# A nanobody against Golgi SNAP receptor complex member 1

A tryptophan near the end of the target sequence was the most distinctive residue of this largely helical site. The target was Golgi SNAP receptor complex member 1 from Pentapetalae, possibly a single domain of it, and the binder was a 125-residue nanobody. Every structure and binding outcome described here was computed, and nothing was measured.

Target sequence: MEVSSSWDALRKQARKLEAQLDEQMNSYRKVVSTKVSTKSDTTETDLESGIDQLLKQLQQLNSQMQAWVSSGGSEMVSHTLTRHQEILQDLTQVLWVLNQ

Starting nanobody: QVQLQESGGGLVQAGGSLRLSCAASGRTDIINAMGWFRKAPGKEREFVAAIHLLVDTTYYADSVKGRFAFSRDNAKNTVYLQMNSLKPEDTAVYYCVADKSYIRVSPRAESWDYWGQGTQVTVSS

Co-folded model of the target and the binder:
């Protein structure tokens, strides 16, 4: 990975993680919605662990984008970062709703 | 192992305010969420508020929205619950909670692995 990666490279990585996370959350939603018991099984636990790791990686990547913006990013780049931060927050809200 | 210690409870008149504190110690590096539950006599444990420590998103029970505010001090591994416009119905033992799983943050008490000893809040009419 390039230490001084261009903004476009960071954005592409974030979109890839967001797509992977959306896929795993769709799988998680199906597992929890079809479950008769409230007790977690191995499939549910594996999905939870994977989602948790992807959320941490995405936050870490958003922090790298924030550092790039802070070092002299344009107003356009700053607005793009805000959208990625909002996506992460929206995903946590979906998880909150799913675990009610 | 994680230990949670609540403080700031007490007796207050209706309409008053209290600020609860919860200090985390031990393996605080594994904590990804913190929150508050309460238990009144004759009732089940009730969710009050929670925060996702990854993105600082806060959640509140409907019964406390607009009256209670959750905040934290990252440097001290401490969270706070500012309780305003208190009502007799808020009388309960308040428990600080924490969990190592970001995804398991929920209003269900069973989702939280770490619990404090509790602090009594009594609101007189």

Numbering runs sequentially along each chain and follows no antibody scheme. At the start, the tryptophan, target W96, was surrounded by the nanobody's framework F47, CDR2 Y59, and CDR3 V105 and P107. Nanobody Y102 and I103 reached a neighboring patch around target D52, while L54 and V55 in CDR2 lay near target L55 and L88.

A script chose the mutations, all of them in the nanobody. Each step was made on the best design so far, called the baseline, and compared with it.

## CDR2 and the W96 face

Step 1 was H52N, at a CDR2 histidine that rested against target T92. Predicted affinity was higher, and the variant became the baseline. The asparagine only grazed T92, so the gain came without added contact; a smaller polar side chain may simply have fitted there more easily.

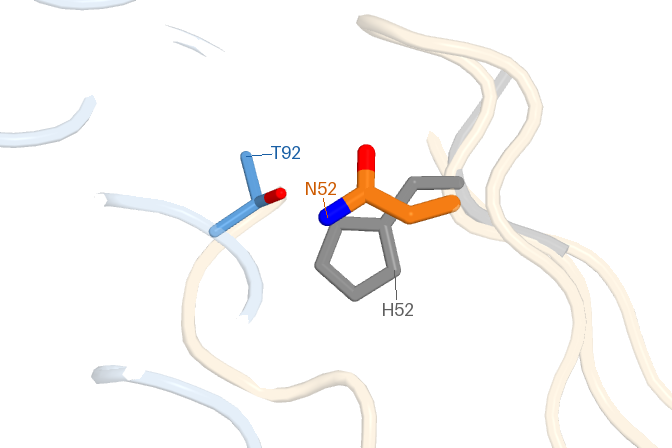
H52N beside target T92, with the old side chain in gray, the new one in orange and the target in blue. Dashes in these pictures mark polar contacts in a single prediction; only those that persist from model to model count as bonds in the text.

Step 2 combined T57Y, Y59T and R104K. T57 had brushed target Q89, T92 and Q93, Y59 had leaned on target W96, and R104 had just reached target E48. This variant was expected to be a much weaker binder and was dropped. It could not be placed reliably on the target. Removing a ring from beside W96 was a plausible cause, though the mutations could not be separated.

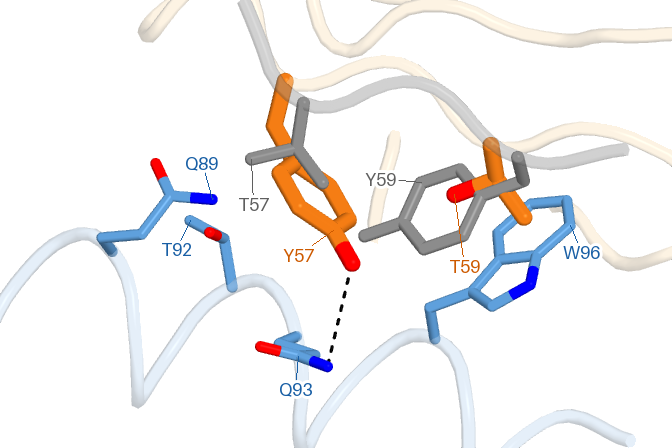
T57Y and Y59T with target Q89, T92, Q93 and W96.

Step 3 paired S101F and V105L in CDR3, where the serine had hydrogen-bonded to target D52 and the valine had touched target W96. Predicted affinity fell steeply, so the baseline stayed. No trustworthy binding arrangement emerged. Phenylalanine cannot offer an aspartate the hydroxyl that serine does, but the leucine may also have contributed.

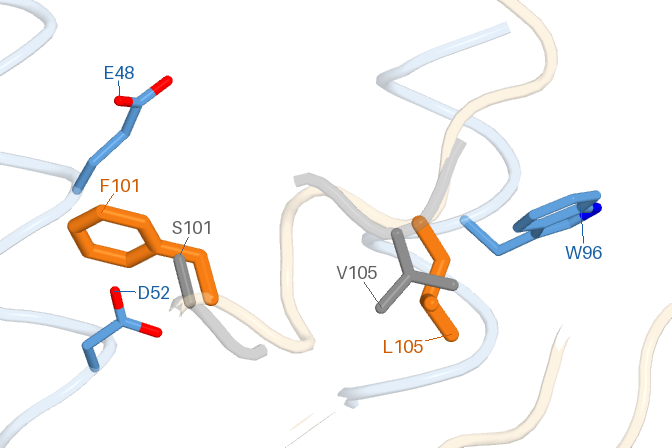
S101F and V105L laid onto the earlier design's pose, with target E48, D52 and W96.

Step 4 made T58I and V105M. T58 had no consistent contact with the target, while V105 sat against target W96. The pair was expected to be a stronger binder and was carried forward. I58 stayed clear of the target, and M105 still met W96. Nanobody R104 and S106 settled against target E48 and N99, respectively, and Y102 gained a hydrogen bond to target D52, replacing those from its backbone and from S101. Nanobody L54 left target L88. A shift in CDR3 may have helped, but neither mutation could be credited alone.

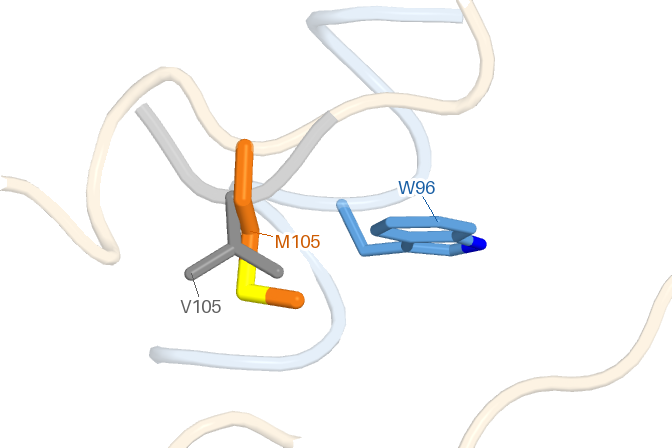
V105M beside target W96.

## CDR3 from E48 to Q100

Step 5 brought together N52H, R104Y and P107S. N52 had lightly touched target T92, R104 had contacted target E48 and hydrogen-bonded to target S40, and P107 had rested on target W96 and Q100. The result, a far lower predicted affinity, was not kept. H52 returned to T92, Y104 hydrogen-bonded to E48, and S107 bonded to Q100 but left W96. Nanobody L54 lost target L55, and Y102 lost its bond to target D52. The new bonds probably could not make up for undoing step 1, removing a positive charge near E48 and giving up a rigid proline.

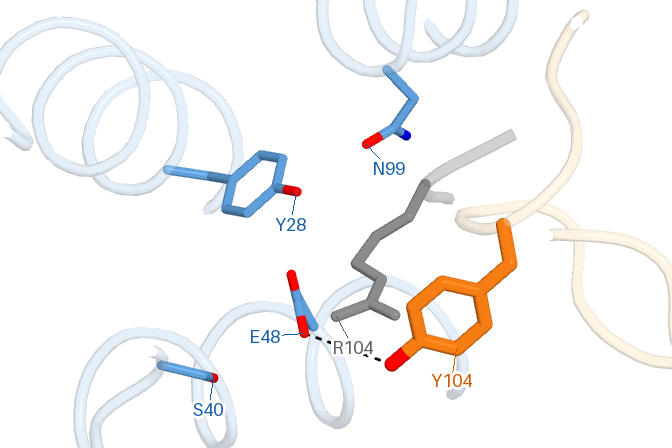
R104Y with target Y28, S40, E48 and N99.

In step 6, I103V shortened a side chain lying among target E48, I51, D52 and L95, at a position whose backbone bonded to target N99. Predicted affinity rose, making this the new baseline. Valine kept those contacts and added target Y28 and a backbone hydrogen bond to D52. Nanobody S101 and the Y102 backbone regained their bonds to D52, displacing the one formed in step 4, and Y59 bonded to target Q93. Losing one carbon probably let the loop sit closer.

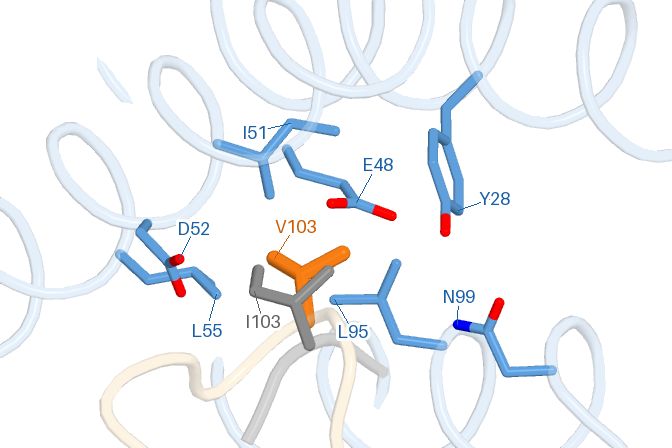
I103V among target Y28, E48, I51, D52, L55, L95 and N99.

Step 7 tested S106Y, at a serine lying against target N99. The variant was expected to be a far weaker binder and was discarded. Tyrosine kept the contact and even hydrogen-bonded to N99, so the contacts did not explain the loss. The ring may have been too bulky for this part of the loop.

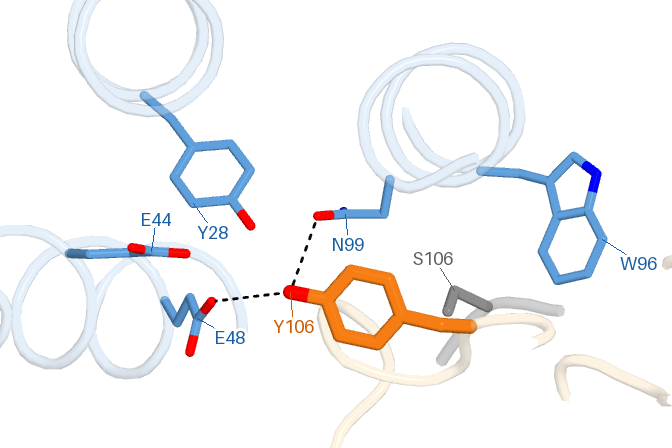
S106Y with target Y28, E44, E48, W96 and N99.

Step 8 combined L54S, S101H and R108L. L54 had touched target L55, Q59 and L88, S101 had bonded to target D52, and R108 had skimmed target N99 and Q100. Predicted affinity was much lower, leaving the baseline in place. The modelled complex was too uncertain to interpret. Losing both a hydrophobic contact and the serine beside D52 could have been responsible, though no mutation was isolated.

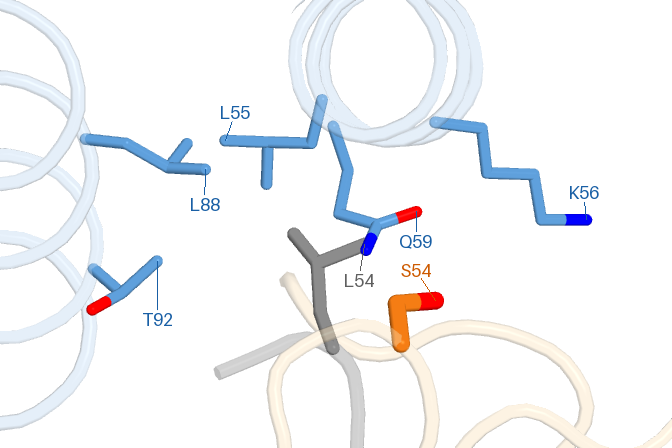
L54S with target L55, K56, Q59, L88 and T92.

## The rim of the site and the D52 patch

Step 9 was V55Q, at a CDR2 valine touching target L88, Q89 and T92. Predicted affinity was about the same, and the mutation was not adopted. Glutamine stayed against L88 and Q89 and hydrogen-bonded to the backbone of target Q85 and Q89. It left T92, however, and nanobody Y59 lost its bond to target Q93, so gains and losses may have cancelled.

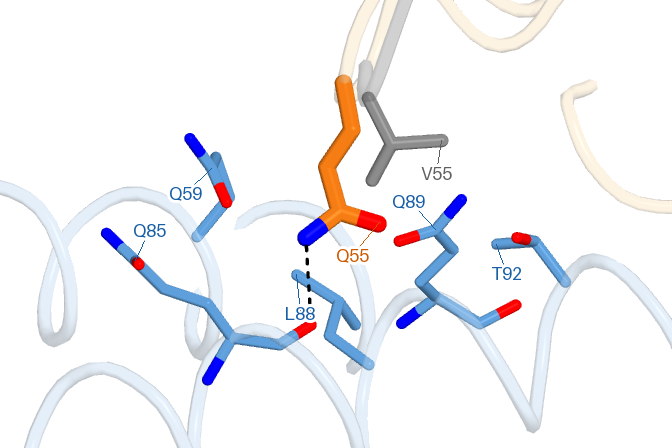
V55Q with target Q59, Q85, L88, Q89 and T92.

Step 10 joined M105V and S106Y, whose original side chains met target W96 and N99, respectively. A much weaker binder was expected, and the pair was set aside. V105 hardly reached W96, Y106 spread across W96 and N99, and nanobody Y59 again lost its bond to target Q93. Since S106Y alone had done similar damage, the tyrosine was the likelier cause.

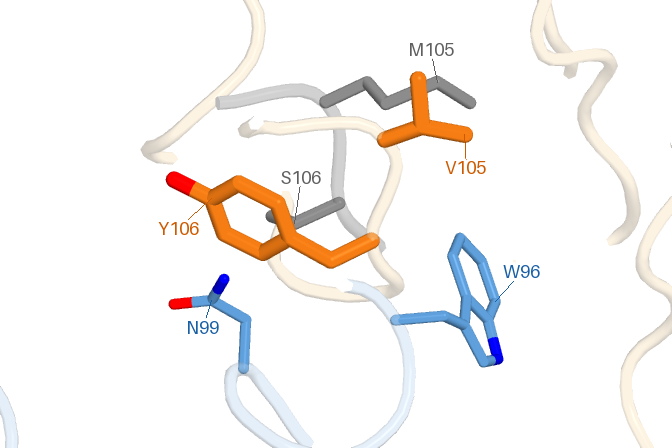
S106Y and M105V beside target W96 and N99.

Step 11, R108K, replaced an arginine in marginal contact with target N99 and Q100. Predicted affinity was essentially unchanged, and the baseline kept arginine. Lysine made the same faint contacts with the same charge, as might be expected of a conservative swap at the rim.

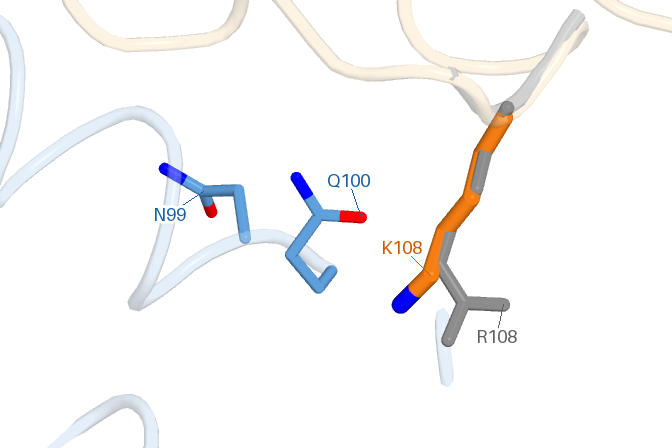
R108K near target N99 and Q100.

Step 12 introduced N52E, Y102L and R104Y. N52 had grazed target T92, and R104 had lain against target E48. Y102 had covered target D52, L55 and K56, with its backbone bonded to D52. Predicted affinity dropped sharply, and the variant was abandoned. No dependable placement was found. Adding a negative charge and removing a positive one may have suited this partly acidic site poorly, as may the loss of the Y102 ring.

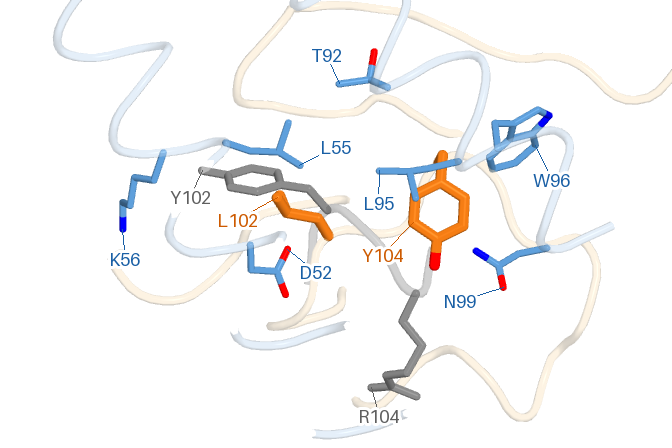
R104Y and Y102L laid onto the earlier design's pose, with target D52, L55, K56, T92, L95, W96 and N99.

Step 13 made Y102D alone, at the same tyrosine over target D52, L55 and K56. It was expected to be a weaker binder and was not retained. The aspartate lost the tyrosine's contacts and put a negative charge close to D52, while nanobody V103 lost its backbone bond to that residue. Lost packing and charge repulsion probably both contributed.

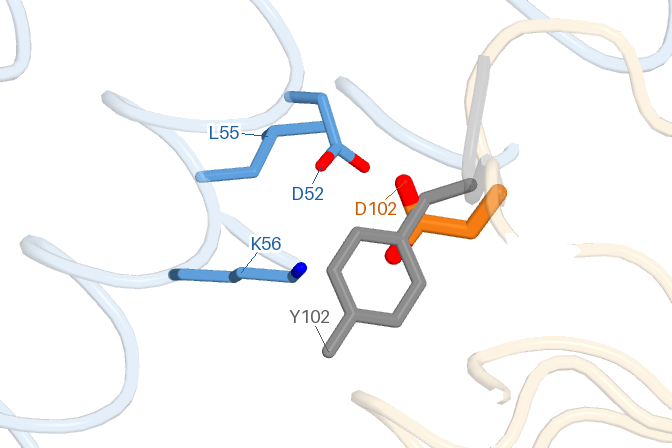
Y102D with target D52, L55 and K56.

Step 14 was T57S, at a CDR2 threonine that only brushed target Q89. With predicted affinity about level, the baseline stood. Serine brushed target T92 instead. Nanobody A50 and N52 settled against target W96 and T92, respectively, while Y59 lost its bond to target Q93. The threonine's methyl group seemed to matter little.

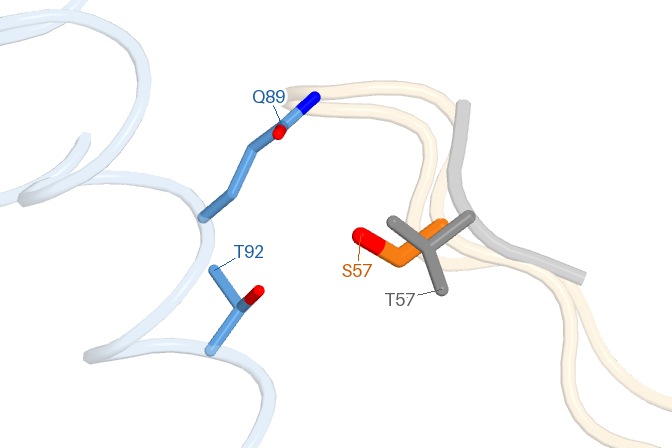
T57S near target Q89 and T92.

## The Q85 to W96 helix and the flanking CDR3 contacts

Step 15 combined V55Q, D99N and M105V. V55 had touched target L88, Q89 and T92, nanobody D99 had no lasting target contact, and M105 had rested on target W96. The variant was expected to be a stronger binder and became the baseline. Q55 repeated its bonds to the backbone of target Q85 and Q89, V105 met W96, and nanobody N99 stayed off the target. Nanobody S106 gained a hydrogen bond to the backbone of target N99, although Y59 lost its bond to target Q93 and V103 stopped pressing against target D52. Because V55Q alone had been neutral, the gain probably involved the other mutations or their combination with it.

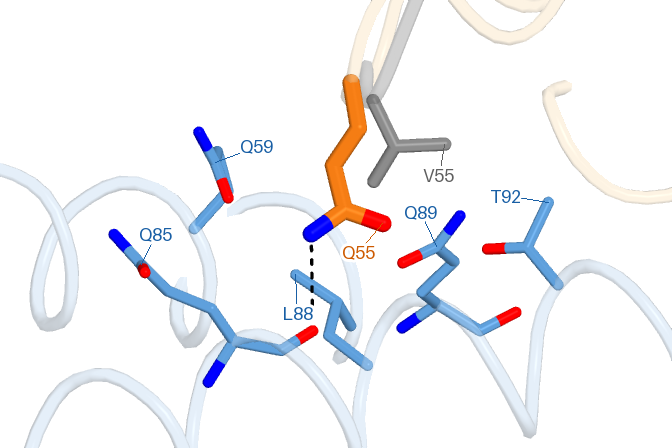
V55Q with target Q59, Q85, L88, Q89 and T92.

In step 16, Q55F replaced the glutamine that touched target L88 and Q89 and bonded to the target backbone. Predicted affinity was far lower, so glutamine stayed. Phenylalanine lay against target Q59, L88 and T92 without those bonds, and nanobody L54 lost L88. Valine had been tolerated without the bonds too, so the ring's bulk was the likelier problem.

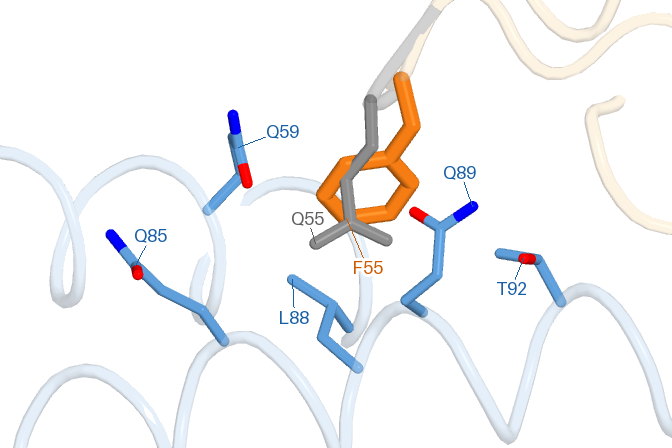
Q55F with target Q59, Q85, L88, Q89 and T92.

Step 17, Y59M, changed the CDR2 tyrosine leaning on target W96. This gave a lower predicted affinity and was not carried forward. Methionine still touched W96, but a flexible chain probably matched the flat indole less well than an aromatic ring did.

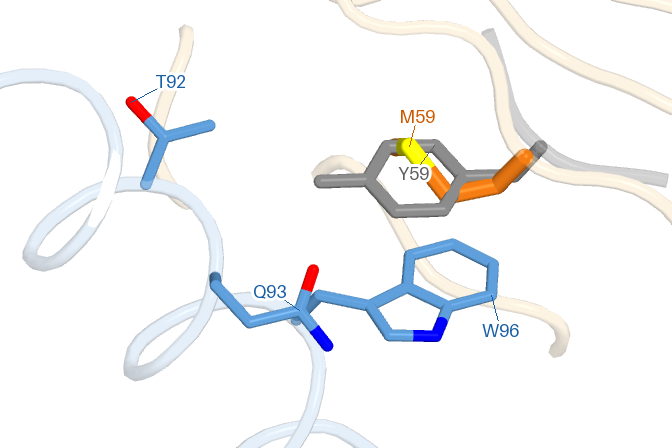
Y59M with target T92, Q93 and W96.

Step 18 tried Y102R, where the tyrosine covered target D52 and L55 and bonded to D52 through its backbone. The variant was expected to be a much weaker binder, and tyrosine was kept. Arginine preserved those contacts and added a salt bridge and a further hydrogen bond to D52. However, nanobody S101 lost its bond to D52, and Q55 lost its hold on target Q89. With both charges faring poorly at 102, the neutral ring appeared to matter more than charge pairing.

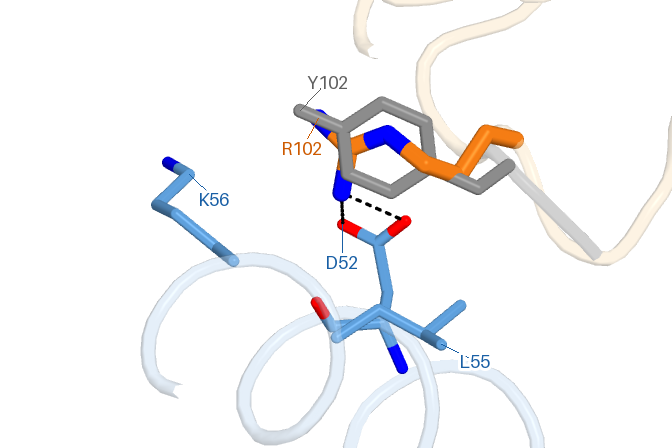
Y102R with target D52, L55 and K56.

Step 19 paired V105M and S106V. V105 had touched target W96, and S106 had bonded to the backbone of target N99. Predicted affinity was much lower, and the baseline held. M105 still met W96, but V106 touched N99 without the bond. Nanobody R108 bonded to that backbone instead, while V103 lost its backbone bond to target D52. Methionine had been acceptable at 105 in earlier baselines, so suspicion fell mainly on the loss of the serine.

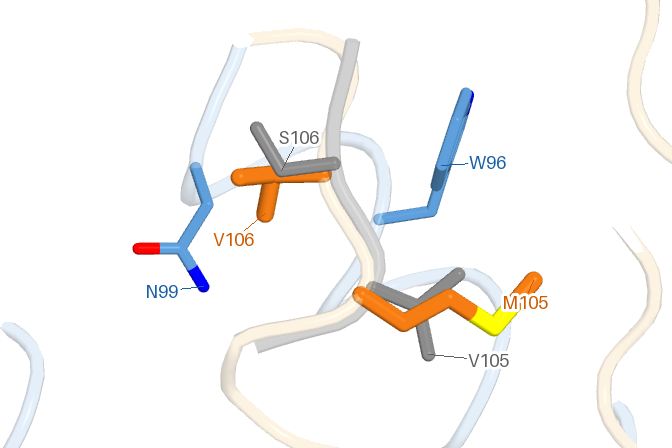
S106V and V105M beside target W96 and N99.

## The whole interface

The best design was that of step 15, which differed from the start by H52N, V55Q, T58I, D99N and I103V. It was expected to be a far stronger binder than the starting nanobody, and its interface was modelled with confidence.

Final nanobody: QVQLQESGGGLVQAGGSLRLSCAASGRTDIINAMGWFRKAPGKEREFVAAINLLQDTIYYADSVKGRFAFSRDNAKNTVYLQMNSLKPEDTAVYYCVANKSYVRVSPRAESWDYWGQGTQVTVSS

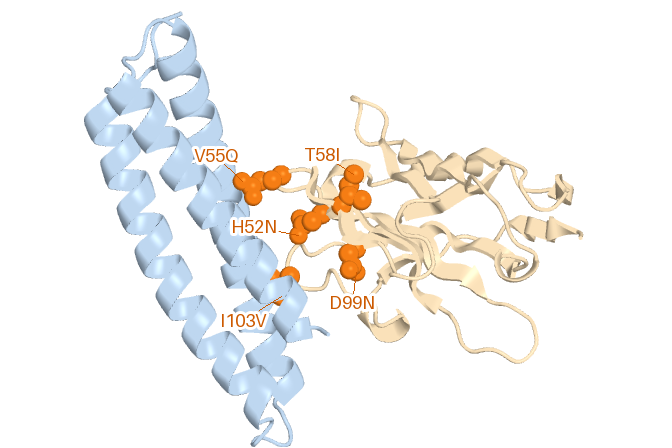
The final complex, with the target in pale blue, the nanobody in pale orange and the side chains that differ from the start as orange spheres.

The predictions favored enclosing target W96 with nanobody F47, Y59, V105 and P107, with tyrosine preferred to methionine at 59. Around target D52, they favored hydrogen bonds from S101 and the CDR3 backbone, a neutral aromatic ring at 102, and valine over isoleucine at 103, against target Y28, I51 and L95. Nanobody R104 formed a salt bridge with target E48, and a small serine at 106 suited target N99.

In CDR2, the favored arrangement had asparagine at 52 beside target T92, leucine at 54 against target L55 and L88, and glutamine or valine at 55. Conservative swaps at 57 and 108 made little difference. The predictions argued against either charge at 102 and bulky rings at 55 or 106, even when the new side chain added a hydrogen bond or salt bridge.